User: My antibody Fv covers a surface of a PqqD family protein from Priestia where helices lie beside a stretch of beta strand.

The target is: MTSYIQKGGYEVMEVDSEWVVLNPQAYTVTTLNEVGGYCWKVIENKKTLAEIIKAVAAYYNTEAELIKGDIQHFLNKLIDCGLVEQYAS

The starting binder is: VH: EVQLVESGAEVKKPGSSVKVSCKASGDTFSLSIYSWVRQAPGQGLEWMGGILILFGMENYAQKFQGRVTITADESTSTAYMELSSLRSEDTAVYYCARDTPTDSDGDDYRYAMGVWGQGTTVTVSS VL: QSALTQPASVSGSLGQSVTISCTGSSSDVGRLRYVSWYQQHPGKAPNLMIYDTNRASGVSNRFSGSKSGNTASLTISGLQAEDEADYYCSSPGGYDYDVFGGGTKLTVL

Modelled complex:
């Protein structure tokens, strides 16, 4: 069972329903829309993939099966960008 | 079945910008990831960047950071790539590709560029 | 430059098998690291053949992918004339998103 959490040390701003995450160590800026920002916020604390999918699906009133793959891909991209850590349980 | 149709060939001067469009047919535009890949004459494939539309997340290859902008318009099912400060070295064919999760056992999804546009030739001549 | 190394060219005779290698340095991707293979005929867009070790839909079982350590391999058995093309490996990377190898030209003799 894999869990996900934000890596520390980043600054986050919300501007007009968009989110901006600053990585000062890599000097990178990542922008997210409202859905991406919510998903980012959910993982302020350690969460499993199932917990993340449930939270996002409930918040946006959509079915988990429709977004499952996209959430996994999103988390993998954030890991690749150095913004998220994953843990095996 | 998804098809990707790119905009027509462009001839540009150094220092200008080019914006290539990639119109997707079918019903999955907003649930897809679109990548831009270029190929200079006689050279290999070079990934430029991509956009994960559902989350509004853009990623760029370090080489192109600051010169490339990738956007999407969900109302027209069209992705865009704009490359600024053009040089002769930017002469290439520019492809858009749909990068979606593929089937996999278990909780892991694999991603691959399964659908490609026909390519847009951009020529930068001084 | 690409972190994935492929031979510049390989050749084989009709009906034989060839293997194209793709060797990467250690990549700092999360838990998901895999290699995909693309075929490109002259003047055409690339075409997905293999993702990880699975064939893409509609791809002949003459094409197979494998991996061991930091090396992925594409094996083409029963070579046919239409297999003559350029082949690229691709892998998602960490902060380095240059995910294509340099390409391998396959010549069918």
């Amino acid at each position: 069972m894999t869990s996900y959490i934000q890596k520390g040390g980043y600054e986050v701003m919300e501007v007009d329903s968009e989110w901006v995450v600053l990585n000062p160590q890599a000097y990178t800026v990542t922008t997210l829309n409202e859905v991406g920002g919510y998903c980012w916020k959910v993982i302020e604390n350690k969460k499993t993939l199932a917990e993340i999918i449930k939270a996002v699906a409930a918040y946006y009133n959509t079915e988990a099966e429709l977004i499952k793959g996209d959430i996994q891909h999103f988390l993998n991209k954030l890991i690749d960008c150095g913004l998220v850590e994953q843990y095996a349980s | 079945e998804v098809q990707l149709v790119e905009s027509g060939a462009e001839v540009k001067k150094p220092g200008s910008s080019v914006k290539v469009s990639c119109k997707a047919s079918g019903d999955t535009f907003s649930l897809s990831i679109y990548s831009w890949v270029r190929q200079a004459p006689g050279q290999g494939l070079e990934w430029m960047g991509g956009i994960l539309i559902l989350f509004g997340m853009e990623n760029y290859a370090q080489k192109f950071q600051g010169r490339v902008t990738i956007t999407a318009d969900e109302s027209t099912s069209t992705a865009y790539m704009e490359l600024s400060s053009l040089r002769s070295e930017d002469t290439a064919v520019y492809y858009c590709a749909r990068d979606t999760p593929t089937d996999s056992d278990g909780d892991d999804y694999r991603y691959a560029m399964g659908v490609w546009g026909q390519g847009t030739t951009v020529t930068v001549s001084s | 430059q690409s972190a994935l190394t492929q031979p510049a060219s390989v050749s084989g005779s009709l009906g034989q098998s060839v293997t194209i290698s793709c060797t990467g340095s250690s990549s700092d991707v999360g838990r998901l690291r895999y290699v995909s293979w693309y075929q490109q005929h002259p003047g055409k867009a690339p075409n997905l053949m293999i993702y990880d070790t699975n064939r893409a839909s509609g791809v002949s079982n003459r094409f197979s992918g494998s991996k061991s350590g930091n090396t992925a391999s594409l094996t083409i058995s029963g070579l046919q004339a239409e297999d003559e093309a350029d082949y690229y490996c691709s892998s998602p990377g960490g902060y380095d998103y240059d995910v294509f190898g340099g390409g391998t030209k396959l010549t069918v003799l």

How should I read the comparisons between its variants?

Expert: Every structure and binding change here is a computational prediction, with no measurement behind it. Each round is compared with the incumbent, the best design so far. Binder residues carry H: for the heavy chain or L: for the light chain, and target residues have no prefix. Numbering runs sequentially along each chain and follows no antibody scheme.

User: With L:Y97W, does the binder become less sticky toward the target?

Expert: No, it is predicted to become far stickier. In CDR-L3, the tyrosine only grazes C81. Tryptophan rests against both K77 and C81 on a target helix and hydrogen bonds to the K77 backbone. Its larger ring and NH donor seem to suit that surface. Elsewhere, H:D99 gains a salt bridge with K77. This variant becomes the incumbent.

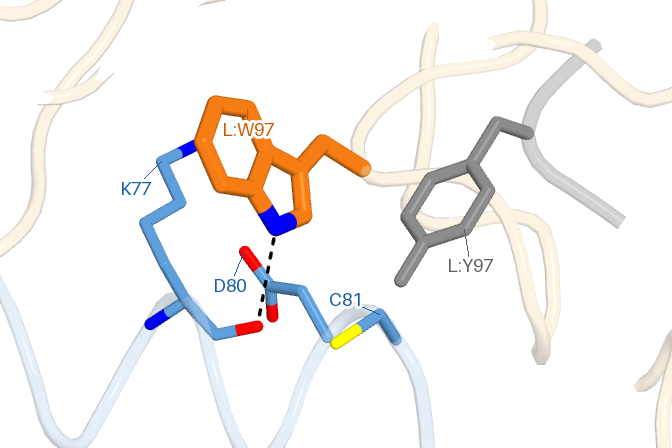
L:Y97W near K77, D80 and C81, with the old binder laid onto the new pose, the old side chain gray, the new one orange and target residues blue. Here and below, any dashes link polar atoms that lie close in one sampled model; the description keeps to bonds found in a majority of the models.

User: Is the H:G56S variant a weaker or stronger partner?

Expert: Much weaker, the prediction says. This CDR-H2 glycine lies lightly along T31, L32 and N33, while serine brushes only N33. The binder shifts, and neighboring H:F55 loses its backbone hydrogen bond with N33. The loop may need glycine's small size or flexibility to sit properly. The incumbent stays.

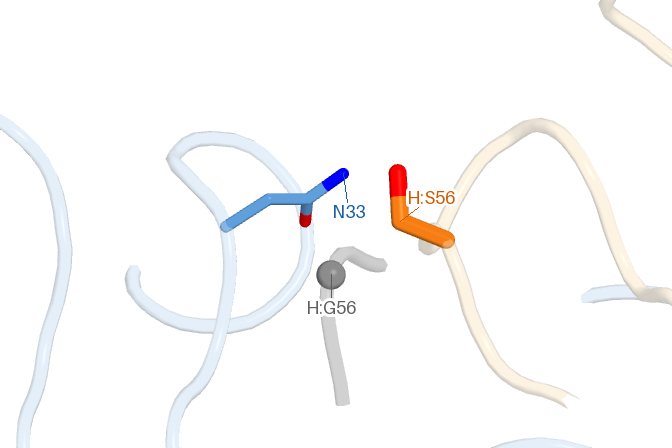
H:G56S beside target N33.

User: Could H:Y111I together with L:W97Y give a tighter hold?

Expert: No, a far looser hold is predicted. In CDR-H3, H:Y111 leans on H73 and hydrogen bonds to the G69 backbone, whereas isoleucine hardly reaches H73. L:Y97 still meets K77 but gives up the backbone bond and the packing against C81. Undoing the first round plausibly explains much of the loss, though the two mutations are not separated here. Neither is kept.

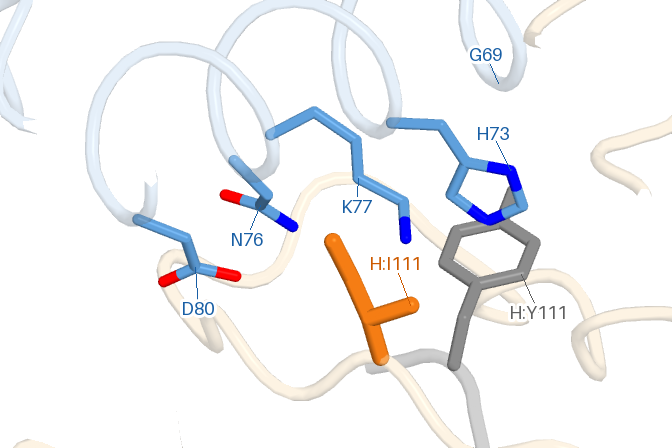
H:Y111I with target G69, H73, N76, K77 and D80.

User: Would swapping the incumbent for the L:Y95W variant improve our hit?

Expert: No, it is a predicted setback. This CDR-L3 residue trades contact with A26 for T28 and C81. Meanwhile, H:I33 comes off K77 and L:P92 off D80, although H:Y111 gains a bond to K77. The bulkier ring may unsettle the surrounding fit, and tyrosine stays.

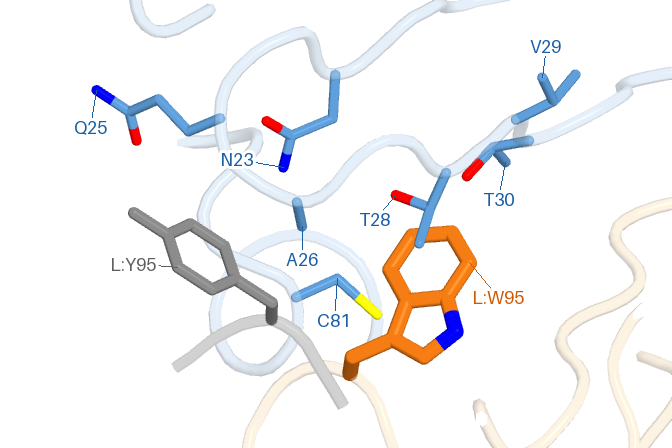
L:Y95W among target residues including A26, T28 and C81.

User: What is the expected outcome of H:E58I with H:Y109L?

Expert: Improved binding is expected. In CDR-H2, glutamate only skims T31, but with isoleucine the backbones hydrogen bond. Isoleucine favors extended conformations, which may help it pair with this target strand. In CDR-H3, leucine gives up the tyrosine residue's packing against K68, G69 and Q72 and its backbone bond to N76, keeping just a faint touch on Q72. Neither mutation can be credited alone, and both enter the incumbent.

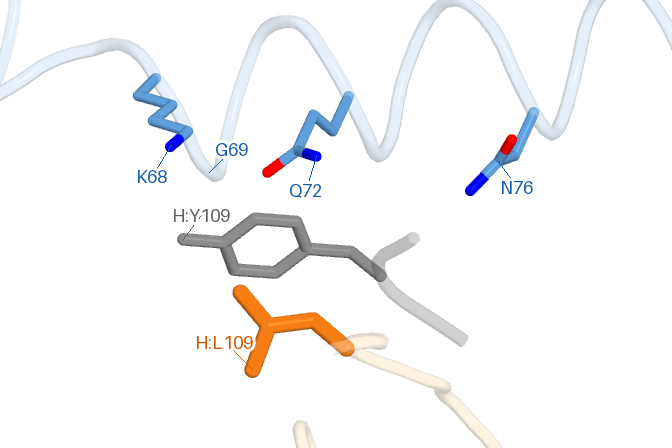
H:Y109L with target K68, G69, Q72 and N76.

User: Pick the word for binding with H:F55T plus H:G56Y: stronger or weaker?

Expert: Weaker, by a large predicted margin. H:F55 in CDR-H2 nestles between helices, among V35, G36, C39, D70, I71 and F74. Threonine keeps the backbone bond with N33 but covers only G36 and F74, while the new tyrosine presses against N33. Underfilling a mostly hydrophobic pocket and losing the glycine could both contribute. The pair is dropped.

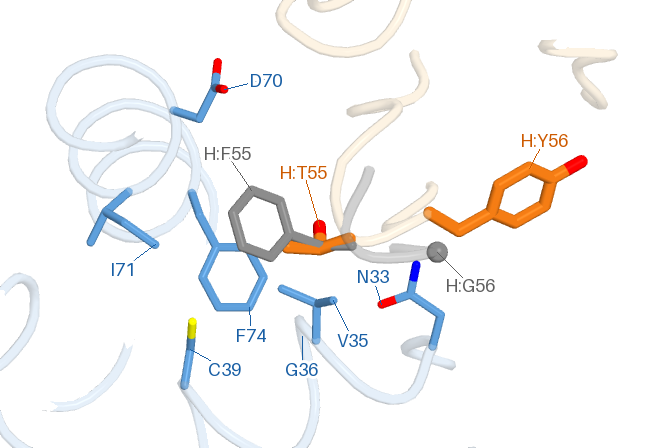
H:F55T and H:G56Y with target N33, V35, G36, C39, D70, I71 and F74.

User: Does H:G56E make the binder less sticky?

Expert: Yes, it is modelled as less sticky. Where glycine makes only glancing contacts, glutamate lies against N33 and brings its negative charge near E18. Repulsion may contribute, but uncharged serine also does badly, so the likelier common lesson is that this position prefers no side chain. Glycine stays.

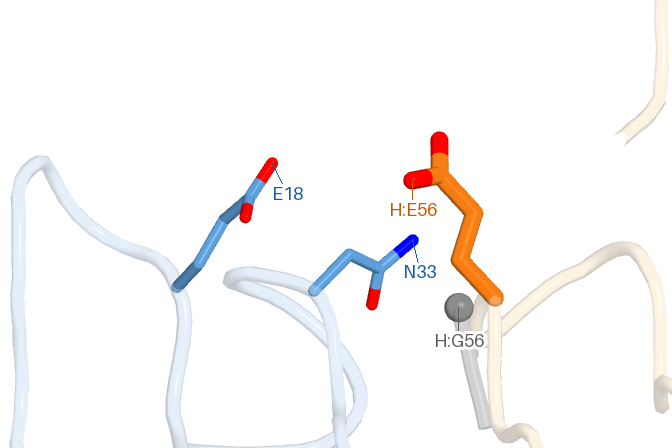
H:G56E with target E18 and N33.

User: Is the H:I58V variant a weaker or stronger partner?

Expert: Apparently neither, as computed. The backbone bond with T31 gives way to light contact with V29, T30 and T31. Valine is also beta-branched and favors strands, so that character may matter more than the single bond. The incumbent keeps isoleucine.

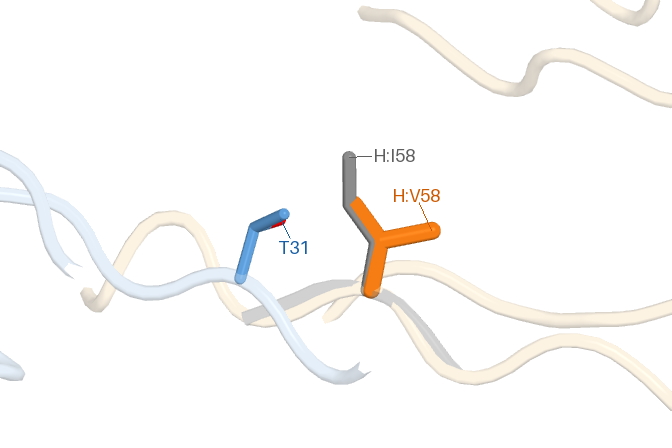
H:I58V beside target T31.

User: Could H:F55Y with H:M57F tighten the hold?

Expert: No, the predicted hold stays similar. Tyrosine keeps the N33 bond and most of the pocket contacts, losing I71 but hydrogen bonding to the D70 backbone. Further along CDR-H2, phenylalanine covers T30, L32, F74, K77 and L78 as methionine does, and adds C81. Both sites seem to remain adequately filled. The incumbent is unchanged.

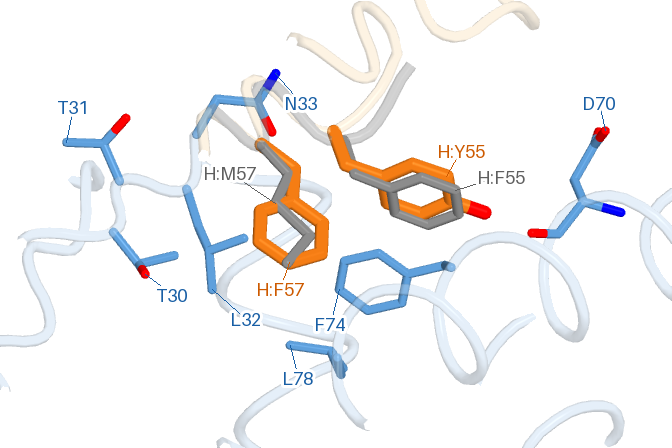
H:F55Y and H:M57F with target residues including L32, N33, D70, F74 and L78.

User: Would moving to the L:W97D variant improve our hit?

Expert: No, the prediction is a severe setback. Aspartate makes no lasting target contact, so tryptophan's packing against K77 and C81 and its hydrogen bond disappear. The binder changes position, and the salt bridge from H:D99 to K77 breaks. With tyrosine also inferior, this site appears to reward the large indole ring, which stays.

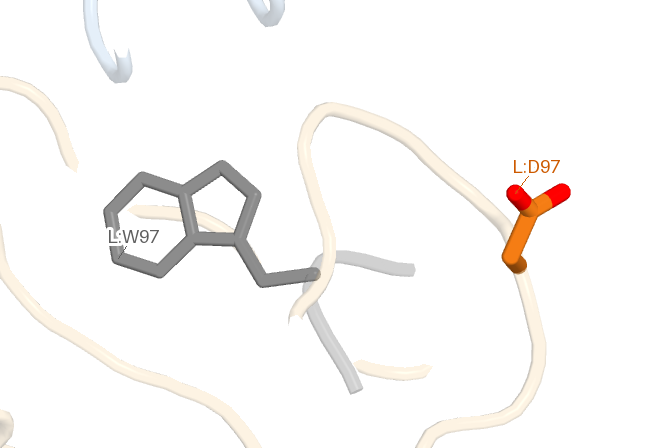
L:W97D with the old binder laid onto the new pose and no target residue close enough to draw.

User: What outcome should I expect from L:R31N?

Expert: Probably diminished binding, by the prediction. Neither residue at this CDR-L1 position touches the target consistently, so direct contacts do not explain it. The effect may pass through CDR-L3, where L:G94 and L:W97 lose their hydrogen bonds to the G82 and K77 backbones, despite some new contacts elsewhere. Arginine is retained.

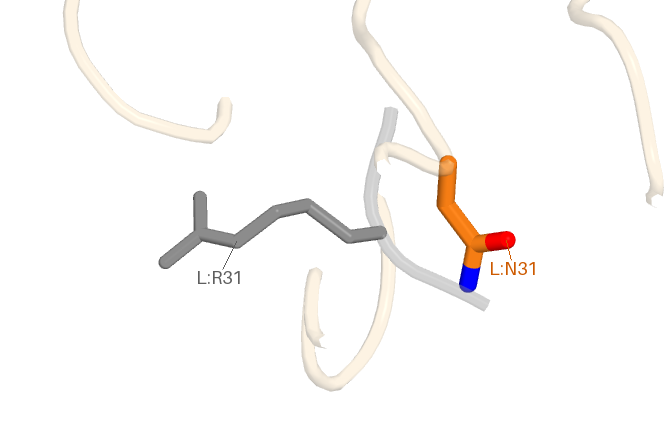
L:R31N with the old binder overlaid on the new pose and no target residue near enough to show.

User: Which word fits binding with H:L31R: stronger or weaker?

Expert: Stronger, as modelled. In CDR-H1, leucine scarcely meets D70. Arginine forms a salt bridge with it and hydrogen bonds to the L66 backbone. A long, positive side chain seems a better match for this acidic spot on the helix, even though H:M57 loses contact with T30 and K77. The mutation joins the incumbent.

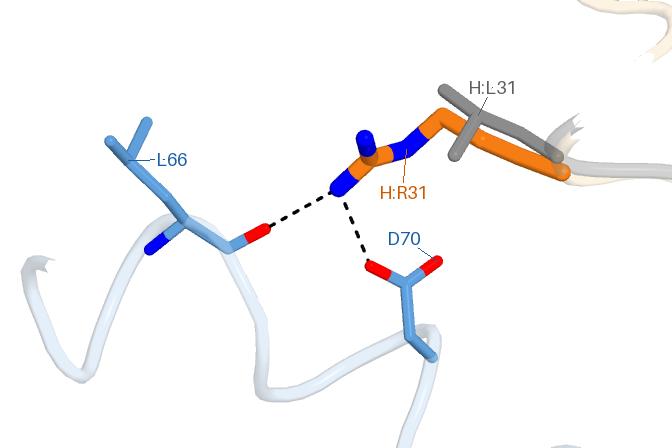
H:L31R with target L66 and D70.

User: With H:Y111L, does the binder become less sticky?

Expert: No, it is predicted to be about equally sticky. In this incumbent, the tyrosine hydrogen bonds to H73 and lies against H73, N76 and K77. Leucine keeps only the H73 packing, while H:M57 regains T30 and K77. The tyrosine's extra contacts appear dispensable or compensated, but with no gain the incumbent stands.

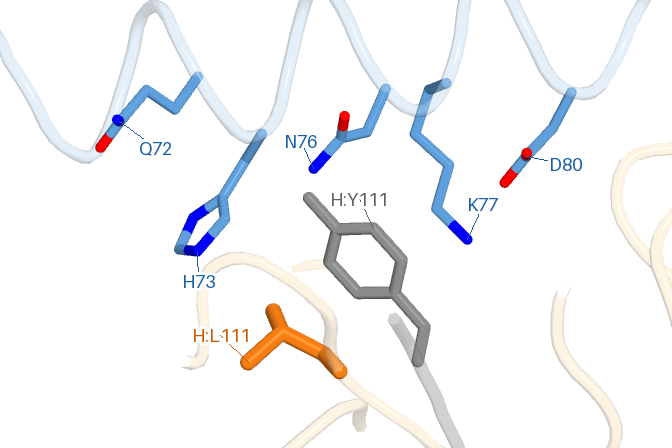
H:Y111L with target Q72, H73, N76, K77 and D80.

User: Does H:R31K make a weaker or stronger partner?

Expert: Neither, going by the prediction. Lysine lacks arginine's bond to the L66 backbone, but it rests against D70 and preserves the salt bridge. That suggests the positive charge is the useful feature. Arginine stays.

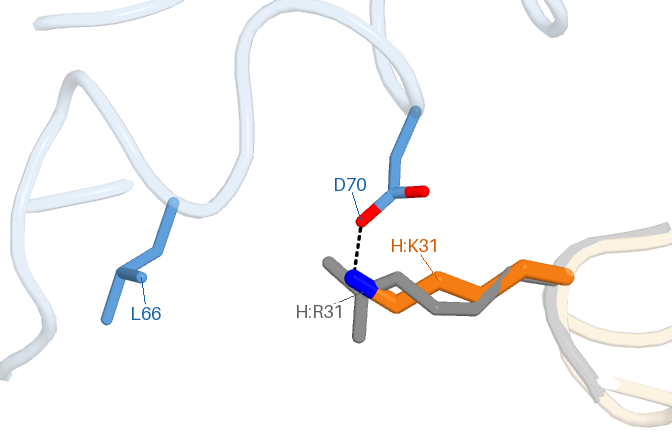
H:R31K with target L66 and D70.

User: Could H:M57L give the binder a tighter hold?

Expert: No, the computed hold is much the same. Leucine keeps methionine's contacts with L32 and L78 and loses F74, which H:L52 picks up. This patch seems to accept several hydrophobic shapes. The mutation is not carried forward.

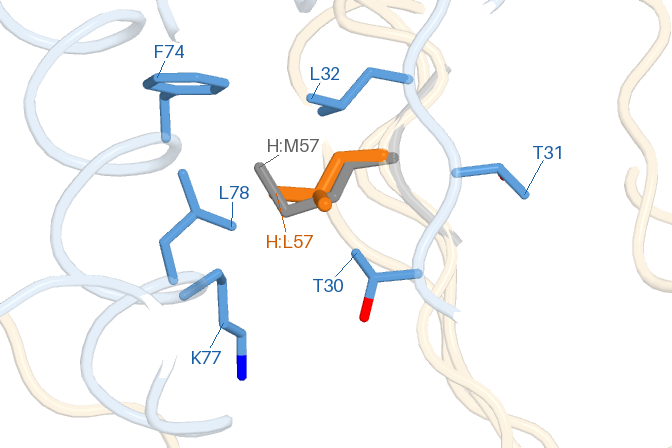
H:M57L with target T30, T31, L32, F74, K77 and L78.

User: Which design comes out best overall?

Expert: The one carrying H:L31R, H:E58I, H:Y109L and L:Y97W. It is predicted to bind far better than the start, and its interface is modelled with confidence.

Its sequence is: VH: EVQLVESGAEVKKPGSSVKVSCKASGDTFSRSIYSWVRQAPGQGLEWMGGILILFGMINYAQKFQGRVTITADESTSTAYMELSSLRSEDTAVYYCARDTPTDSDGDDLRYAMGVWGQGTTVTVSS VL: QSALTQPASVSGSLGQSVTISCTGSSSDVGRLRYVSWYQQHPGKAPNLMIYDTNRASGVSNRFSGSKSGNTASLTISGLQAEDEADYYCSSPGGYDWDVFGGGTKLTVL

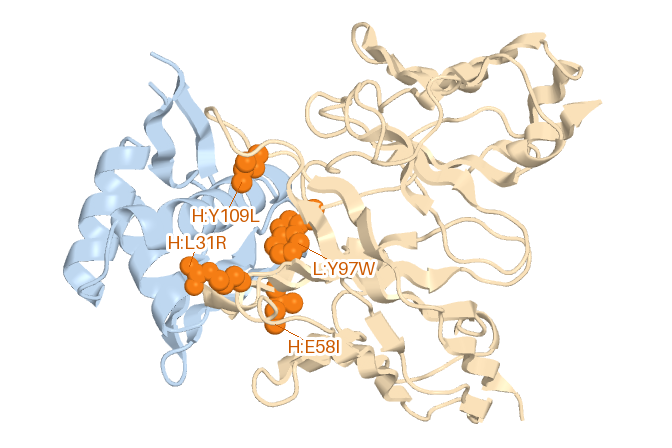
The whole final complex, with the target pale blue, the binder pale orange and side chains that differ from the start as orange spheres.

User: So what does this target want from a binder?

Expert: The predictions favor tryptophan at L:97 against K77 and C81, and arginine or lysine at H:31 facing D70. In CDR-H2, they favor an aromatic ring at H:55 between the helices, glycine at H:56, and a hydrophobic residue at H:57 over L32 and L78. That loop also makes backbone bonds with N33 and T31. Isoleucine or valine suits H:58, although the gain with isoleucine is seen only alongside H:Y109L. H:111 accepts leucine as well as tyrosine.

They disfavor a side chain at H:56, tyrosine or aspartate at L:97, tryptophan at L:95, and probably a small residue at H:55, which is tested only in a pair. They also favor keeping L:R31, even though it makes no steady contact with the target.